Engineer: The target is a GIY-YIG nuclease family protein.

Target sequence: MKGIYVLIILVDKNIDVNVGALGKISFKKGLYAYVGSAQNNLEKRVKRHFKKHKRSFWHIDYLLLKTHVKIVKVFYKDAGKAEECRVAEELNRKGAPITGFGSSDCKCKSHLIRIKDYWFLKESMEEMNS

Starting minibinder: QRYGLTVADLYRAVEVIPNLDAIFSLVLDYFPTERANREIMAERRRLRASRLSDAEKRRRIAALIARLEAERQQQ

Modelled complex:
Amino acid sequence: MKGIYVLIILVDKNIDVNVGALGKISFKKGLYAYVGSAQNNLEKRVKRHFKKHKRSFWHIDYLLLKTHVKIVKVFYKDAGKAEECRVAEELNRKGAPITGFGSSDCKCKSHLIRIKDYWFLKESMEEMNS
Amino acid sequence: QRYGLTVADLYRAVEVIPNLDAIFSLVLDYFPTERANREIMAERRRLRASRLSDAEKRRRIAALIARLEAERQQQ
């Protein structure tokens, strides 16, 4: 299926990560949300995010390959790019965005946001089971 | 591969996440029953009203997790 997804990510230690062209970014320990999309096979895209042995292609790959970083929940929705940007914008308003992270096509500051909760996602998106 | 939130993730979150409301969001997600939700929200209210230290609040949340997990496993 195609769709959008949100990864809920636990960072359990303050870490510095070299994120490709963005350079070195400091991540405070805490809870983060990453918004992405897949045109084909959303499940395969999400499964790739759990792999620990892969080439870093997206900004998020550099973060997810770190040992103190774990995906703890996945939300998804059968929706397109416009919805991806809207979800990212709402997260940007509610949390502390990592500026410039992720997409270049959305008006929001970032597709990776340090968050306080994710209640509105539970109301608007489906949860992916493991 | 496993995607889901585990009880080990909850204990790690209690230890490391600065915002206690974020911790409670994870706990509510892990224990989705209405009874568990009421107990979790009640504890959240008690801790917000208390003068307990941050460390004491975290110990109380960890104890809540342990109790709820034990009850869940007995069902």

Analyst: Nothing here is measured in a lab: structures and outcomes alike are a model's predictions.

Engineer: The first trial is R12E/V16N. Binder R12 forms a salt bridge with target D12, and binder V16 rests against target D12 and K29. What happens?

Analyst: The model finds the variant less likely to bind, so the starting design remains the template, the best design so far. It gives no reliable pose, but glutamate would plausibly repel target D12, and asparagine takes away a nonpolar surface.

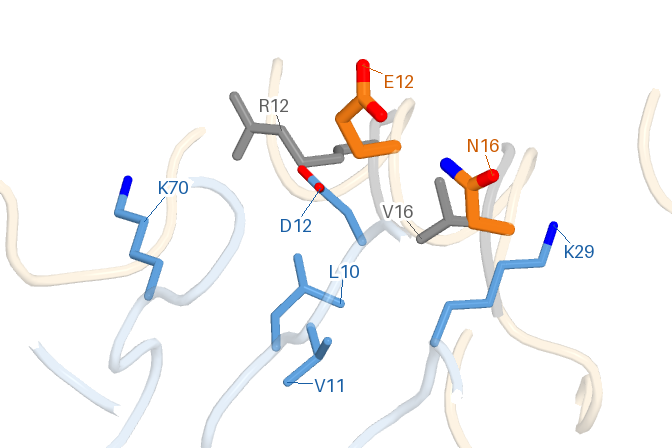
R12E/V16N near target D12 and K29, with old side chains gray, new ones orange and target residues blue. Dashes in these pictures mark polar contacts in a single prediction; only those that persist from model to model count as bonds in the text.

Engineer: What about Q1H/D29G? Binder Q1 grazes target F50 and S130. Binder D29 forms salt bridges with target K73 and K122 and a hydrogen bond with Y118, though it sits near the target's acidic E127.

Analyst: Binding becomes far less likely in the prediction, with no dependable pose. Glycine cannot pair with the lysines and may loosen the binder's second helix, although the two mutations' effects cannot be separated.

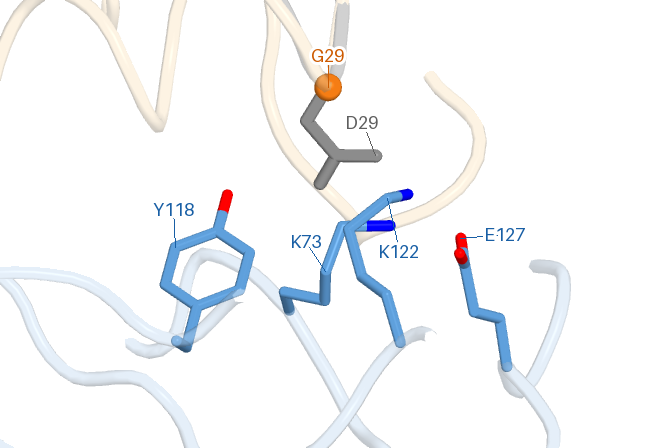
D29G laid onto the earlier pose, beside target K73, Y118, K122 and E127.

Engineer: V16Y/D29L replaces the valine beside target D12 and K29, and that same lysine-pairing aspartate. How does it fare?

Analyst: It is far less likely to bind, by the model, which cannot place it with confidence. Leucine suits a helix, so the missing charge is a suspect shared with D29G. Tyrosine may also crowd its site.

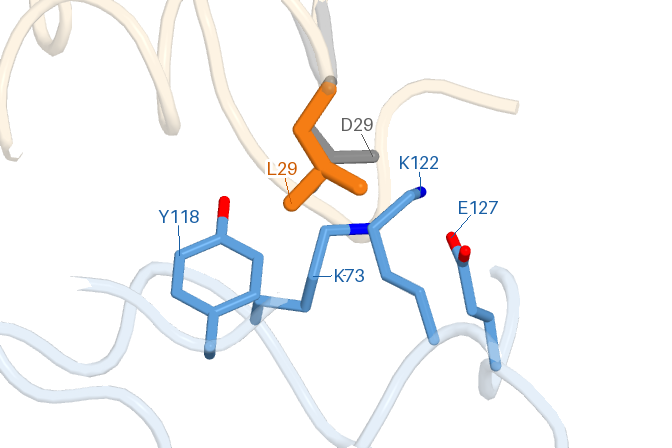
D29L laid onto the earlier pose, among target K73, Y118 and K122.

Engineer: P18D/N19S changes the loop between the binder's first two helices, where P18 lightly brushes target K29 and R114, and N19 lies against target K116. What is the result?

Analyst: The model rates this one more likely to bind, and it becomes the template. Binder D18 forms a salt bridge with target R114, while S19 keeps the contact with target K116. Binder S25 also gains a hydrogen bond to target Y118, though D29 loses its packing against target K73. The new charge pair is a plausible cause, but neither mutation is tested alone.

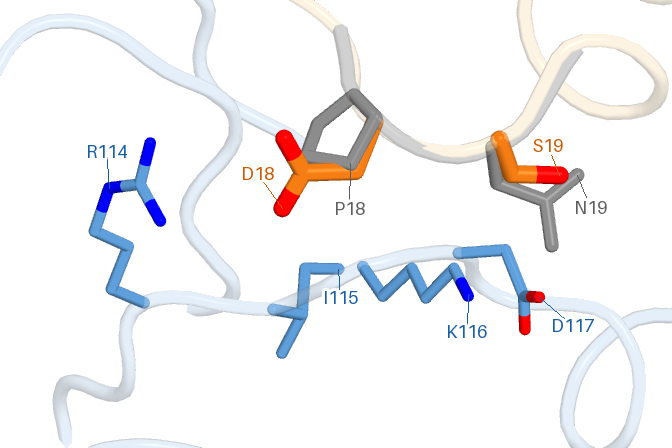
P18D/N19S near target R114 and K116, with the old binder laid onto the new pose.

Engineer: In Q1K/A13L, both old residues make only glancing contact, Q1 with target S130 and A13 with target L10. What follows?

Analyst: This design comes out far less likely to bind. Binder K1 still only skims target S130, while L13 presses against target L10 and L31. The pose shifts, and despite some new contacts on the second helix, binder I17 leaves target L10, and binder Y3 and G4 lose hydrogen bonds to target M128 and K70. The larger leucine may be displacing its neighbors.

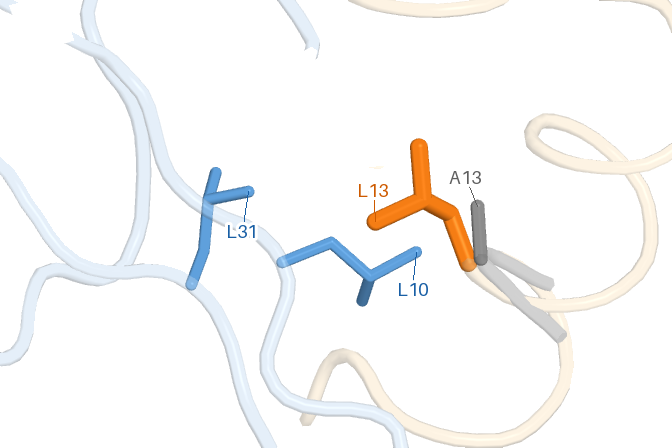
A13L beside target L10 and L31.

Engineer: And R12L/I17T? Binder R12 pairs with target D12, and I17 sits on target L10 and L31.

Analyst: The prediction makes binding far less likely and offers no trustworthy pose. Leucine cannot supply arginine's polar interaction, and threonine is probably too small and polar to cover the two target leucines.

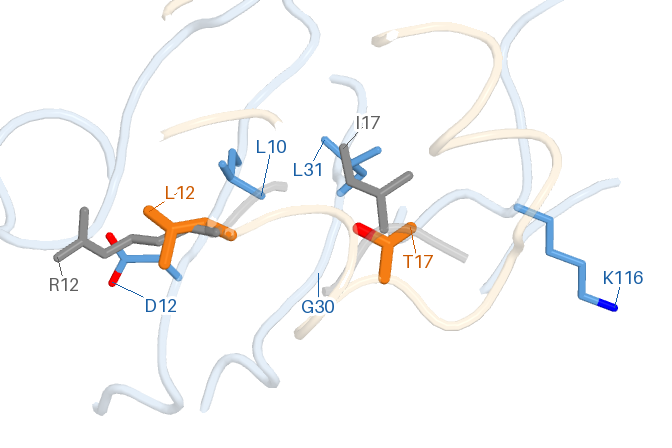
R12L/I17T near target L10, D12 and L31.

Engineer: Y3Q/G4E alters the binder's opening loop. Y3 touches target F50, V74, M128 and N129, hydrogen bonding to the backbone of the last two, and G4's backbone bonds to target K70. How does that go?

Analyst: It is less likely to bind, by the model. Binder E4 keeps the backbone bond, but Q3 retains only target F50. The loss of the broad aromatic ring seems the likeliest cost.

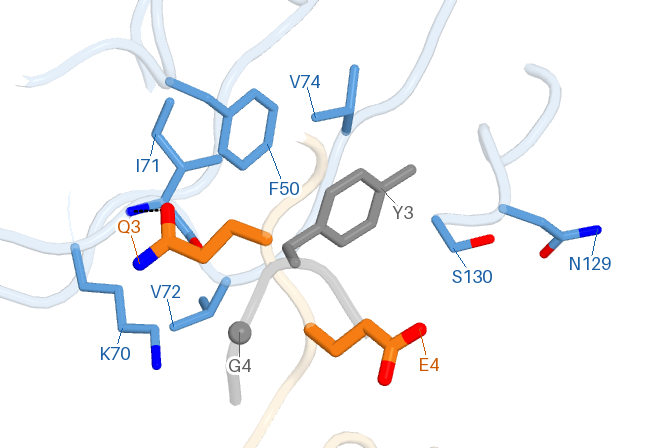
Y3Q/G4E near target F50, K70, V74 and N129.

Engineer: A22G/S25A falls in the second helix. Binder A22 touches target D117, while S25 lies against target Y118 and hydrogen bonds to it. What does the model say?

Analyst: Binding is more likely, and both mutations join the template. Binder G22 makes a backbone-to-backbone hydrogen bond with target K116. A25 nestles against target Y118 and W119, with a backbone bond to the former. Binder D21 gains a backbone bond to target W119, though it now meets the like-charged target D117. Smaller side chains may let the helix settle closer, outweighing glycine's usual cost to a helix.

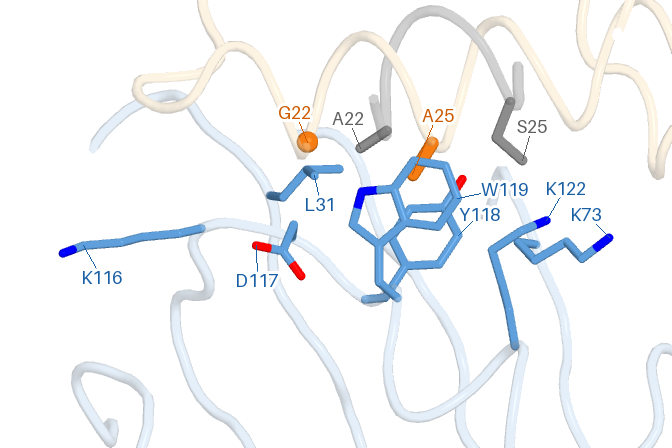
A22G/S25A beside target K116, D117, Y118 and W119.

Engineer: S19N/A25S restores two starting residues. Binder S19 currently touches target K116, and A25 touches target Y118 and W119. What is the effect?

Analyst: The variant is predicted less likely to bind than the template. N19 still meets target K116, but S25 loses target W119, and the backbone bonds from binder D21 and L26 to target W119 and Y118 disappear. A hydroxyl may suit this aromatic patch less well than alanine's methyl group, though N19 could contribute.

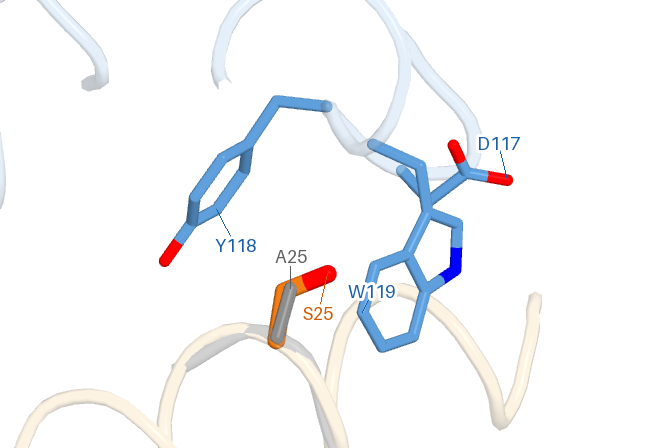
A25S beside target D117, Y118 and W119.

Engineer: What of Q1N/D9Q? Binder Q1 has no lasting target contact, and D9, in the first helix, forms a salt bridge with target K70.

Analyst: By the model, this is more likely to bind, so it is the new template. N1 stays free, and Q9 lies against target K70 without the salt bridge. Binder L5 now reaches that lysine too. Binder R12 trades its salt bridge with target D12 for a bond to that residue's backbone and nears the positive target K29, while Y3 loses target V74 and M128. These mixed changes do not clearly explain the gain.

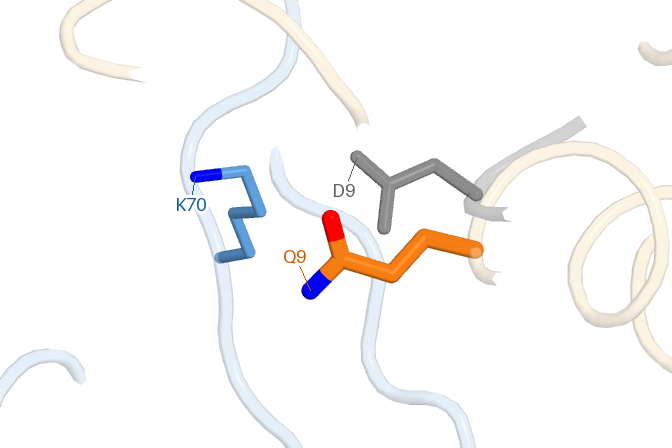
D9Q beside target K70.

Engineer: Next is Y3F/S19N. Binder Y3 touches target F50, N129 and S130, and S19 now hydrogen bonds to the backbone of target K116. How does it compare?

Analyst: The model judges it less likely to bind. F3 adds contacts with target V74 and M128, but N19 touches target K116 without the hydrogen bond, and binder Q9 leaves target K70. Losing either the serine or the tyrosine hydroxyl could be responsible.

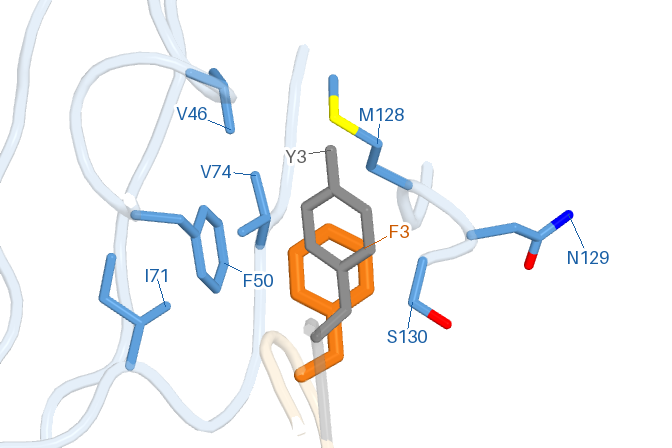
Y3F among target F50, V74, M128, N129 and S130.

Engineer: Y3F/A25E pairs that same change beside target F50 with a replacement of the alanine against target Y118 and W119. What comes of it?

Analyst: Predicted binding is far less likely. F3 reaches target V72, K73 and V74, and E25 hydrogen bonds to target W119. However, binder L5 loses target V72, L26 its backbone bond to target Y118, and D29 its salt bridge with target K122. Glutamate may be too bulky for this close approach, and the phenylalanine may displace binder L5.

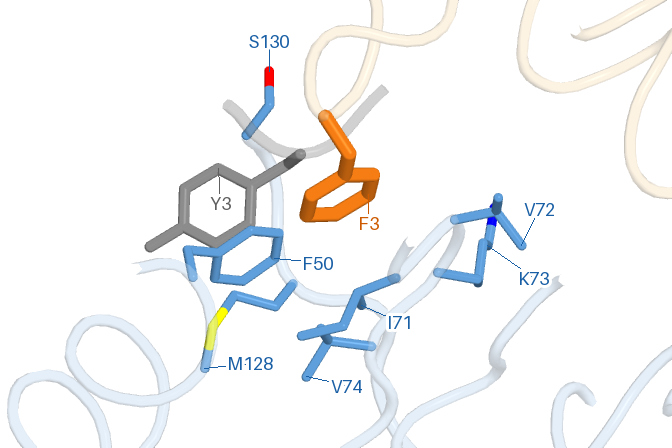
Y3F near target F50, V72, K73 and V74.

Engineer: D18P/G22A brings back starting residues where binder D18 pairs with target R114 and G22 bonds to the backbone of target K116. Where does that land?

Analyst: It is far less likely to bind, and the model settles on no clear pose. Proline cannot form the salt bridge, and the added methyl may hold the helix away. This fits the earlier gains without showing which position matters more.

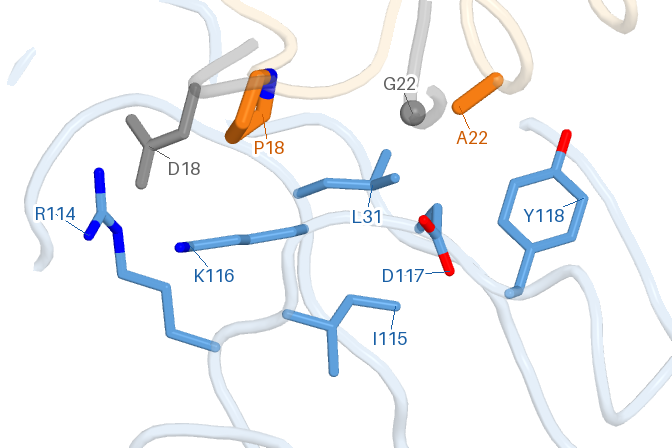
D18P/G22A near target R114, K116 and D117.

Engineer: How about D18N/L26I? Binder D18 has that bridge to target R114, and L26 touches target V72 while its backbone bonds to target Y118.

Analyst: The model makes this far less likely to bind, leaving the pose uncertain. Asparagine keeps aspartate's size but lacks its charge, which again hints at the salt bridge. Isoleucine branches close to the backbone and may also fit the helix less well.

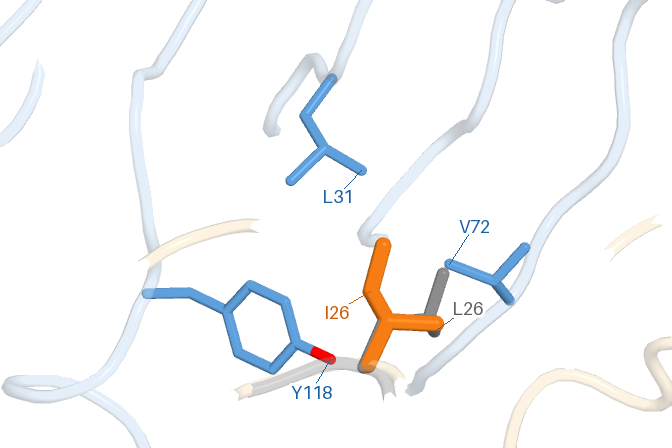
L26I laid onto the earlier pose, near target L31, V72 and Y118.

Engineer: R12N/I17Y changes the arginine bonded to the backbone of target D12 and the isoleucine on target L10 and L31. What is predicted?

Analyst: Binding is far less likely, with no reliable placement to inspect. Asparagine may be too short to reach target D12, and tyrosine too large for the leucine patch.

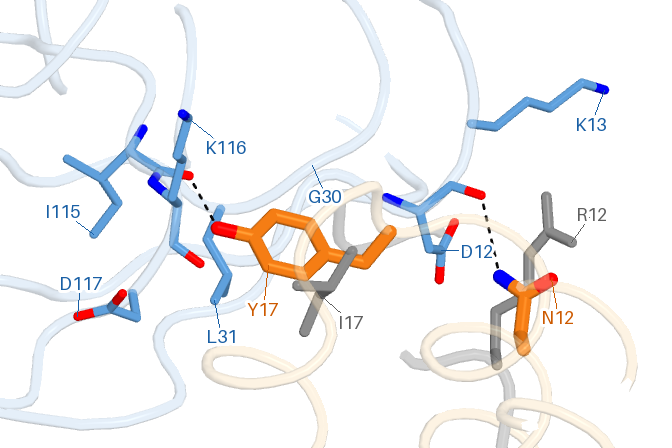
R12N/I17Y near target D12, G30, L31 and K116.

Engineer: And V16W/D29Y? Binder V16 still lies against target D12 and K29, and D29 pairs with target K73 and K122.

Analyst: This variant is far less likely to bind, by the model, and its pose is unresolved. As with glycine and leucine at binder position 29, the negative charge is gone, which probably matters between two lysines. Tryptophan may also overfill valine's place.

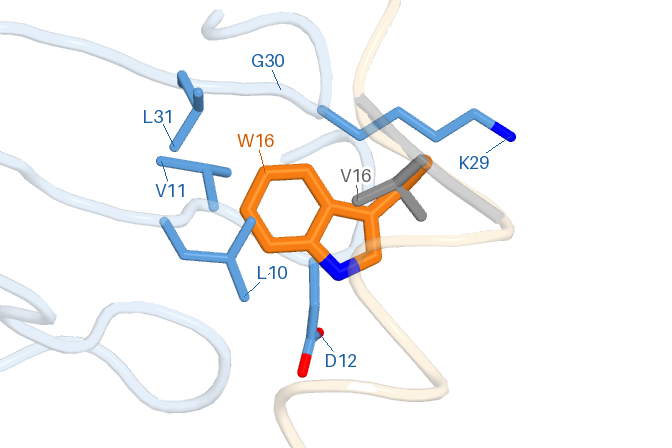
V16W laid onto the earlier pose, near target L10, D12 and K29.

Engineer: Y3F/A25S changes the tyrosine on target F50, N129 and S130, and the alanine on target Y118 and W119. How does that combination do?

Analyst: The model finds binding far less likely. F3 spreads onto target V72, K73 and V74, while binder L5 loses target V72. Binder S25 and R44 both lack contact with target W119, although D21 gains it. Both mutations echo earlier contact losses, so they may share the cost.

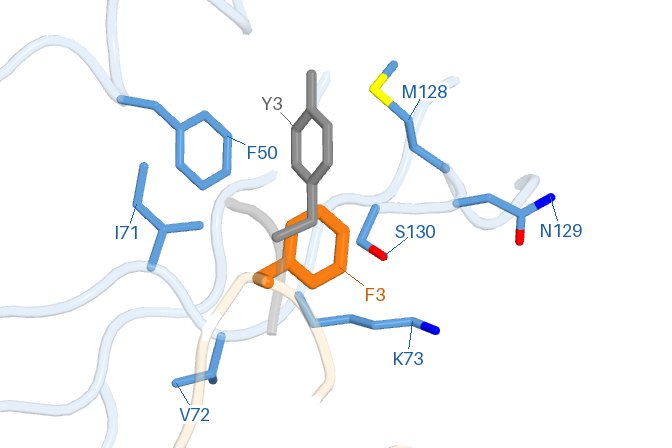
Y3F beside target F50, V72, K73 and S130.

Engineer: Which design is best overall?

Analyst: It is the template carrying Q1N/D9Q/P18D/N19S/A22G/S25A. By the model, it is far more likely to bind than the start, and its interface is predicted with confidence.

Final sequence: NRYGLTVAQLYRAVEVIDSLDGIFALVLDYFPTERANREIMAERRRLRASRLSDAEKRRRIAALIARLEAERQQQ

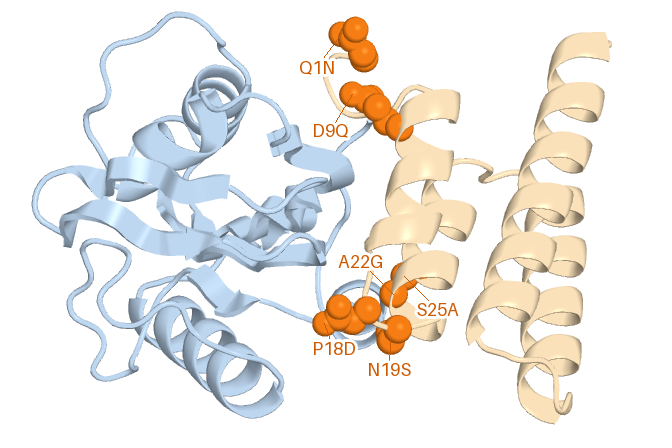
The final complex, with the target pale blue, the binder pale orange and side chains that differ from the start as orange spheres.

Engineer: What does this target want from a binder?

Analyst: Every mutation comes paired with another, so individual preferences are inferences. The predictions favor aspartates at binder positions 18 and 29, the first facing target R114 and the second target K73 and K122. They favor small residues, S19, G22 and A25, where the binder runs along target K116 to W119 and forms backbone hydrogen bonds.

Moderate nonpolar side chains appear to suit the neighboring surface: binder V16 by target D12 and K29, I17 on target L10 and L31, and L26 on target V72, with a small A13 alongside. The predictions also favor binder Y3 against target F50 and the long R12 reaching target D12, while a neutral Q9 serves beside target K70.

They disfavor designs that remove either key aspartate, enlarge binder positions 13, 16, 22 or 25, or replace binder Y3, R12 or I17. Extra contacts at one residue seem to count for little when established ones are lost around it.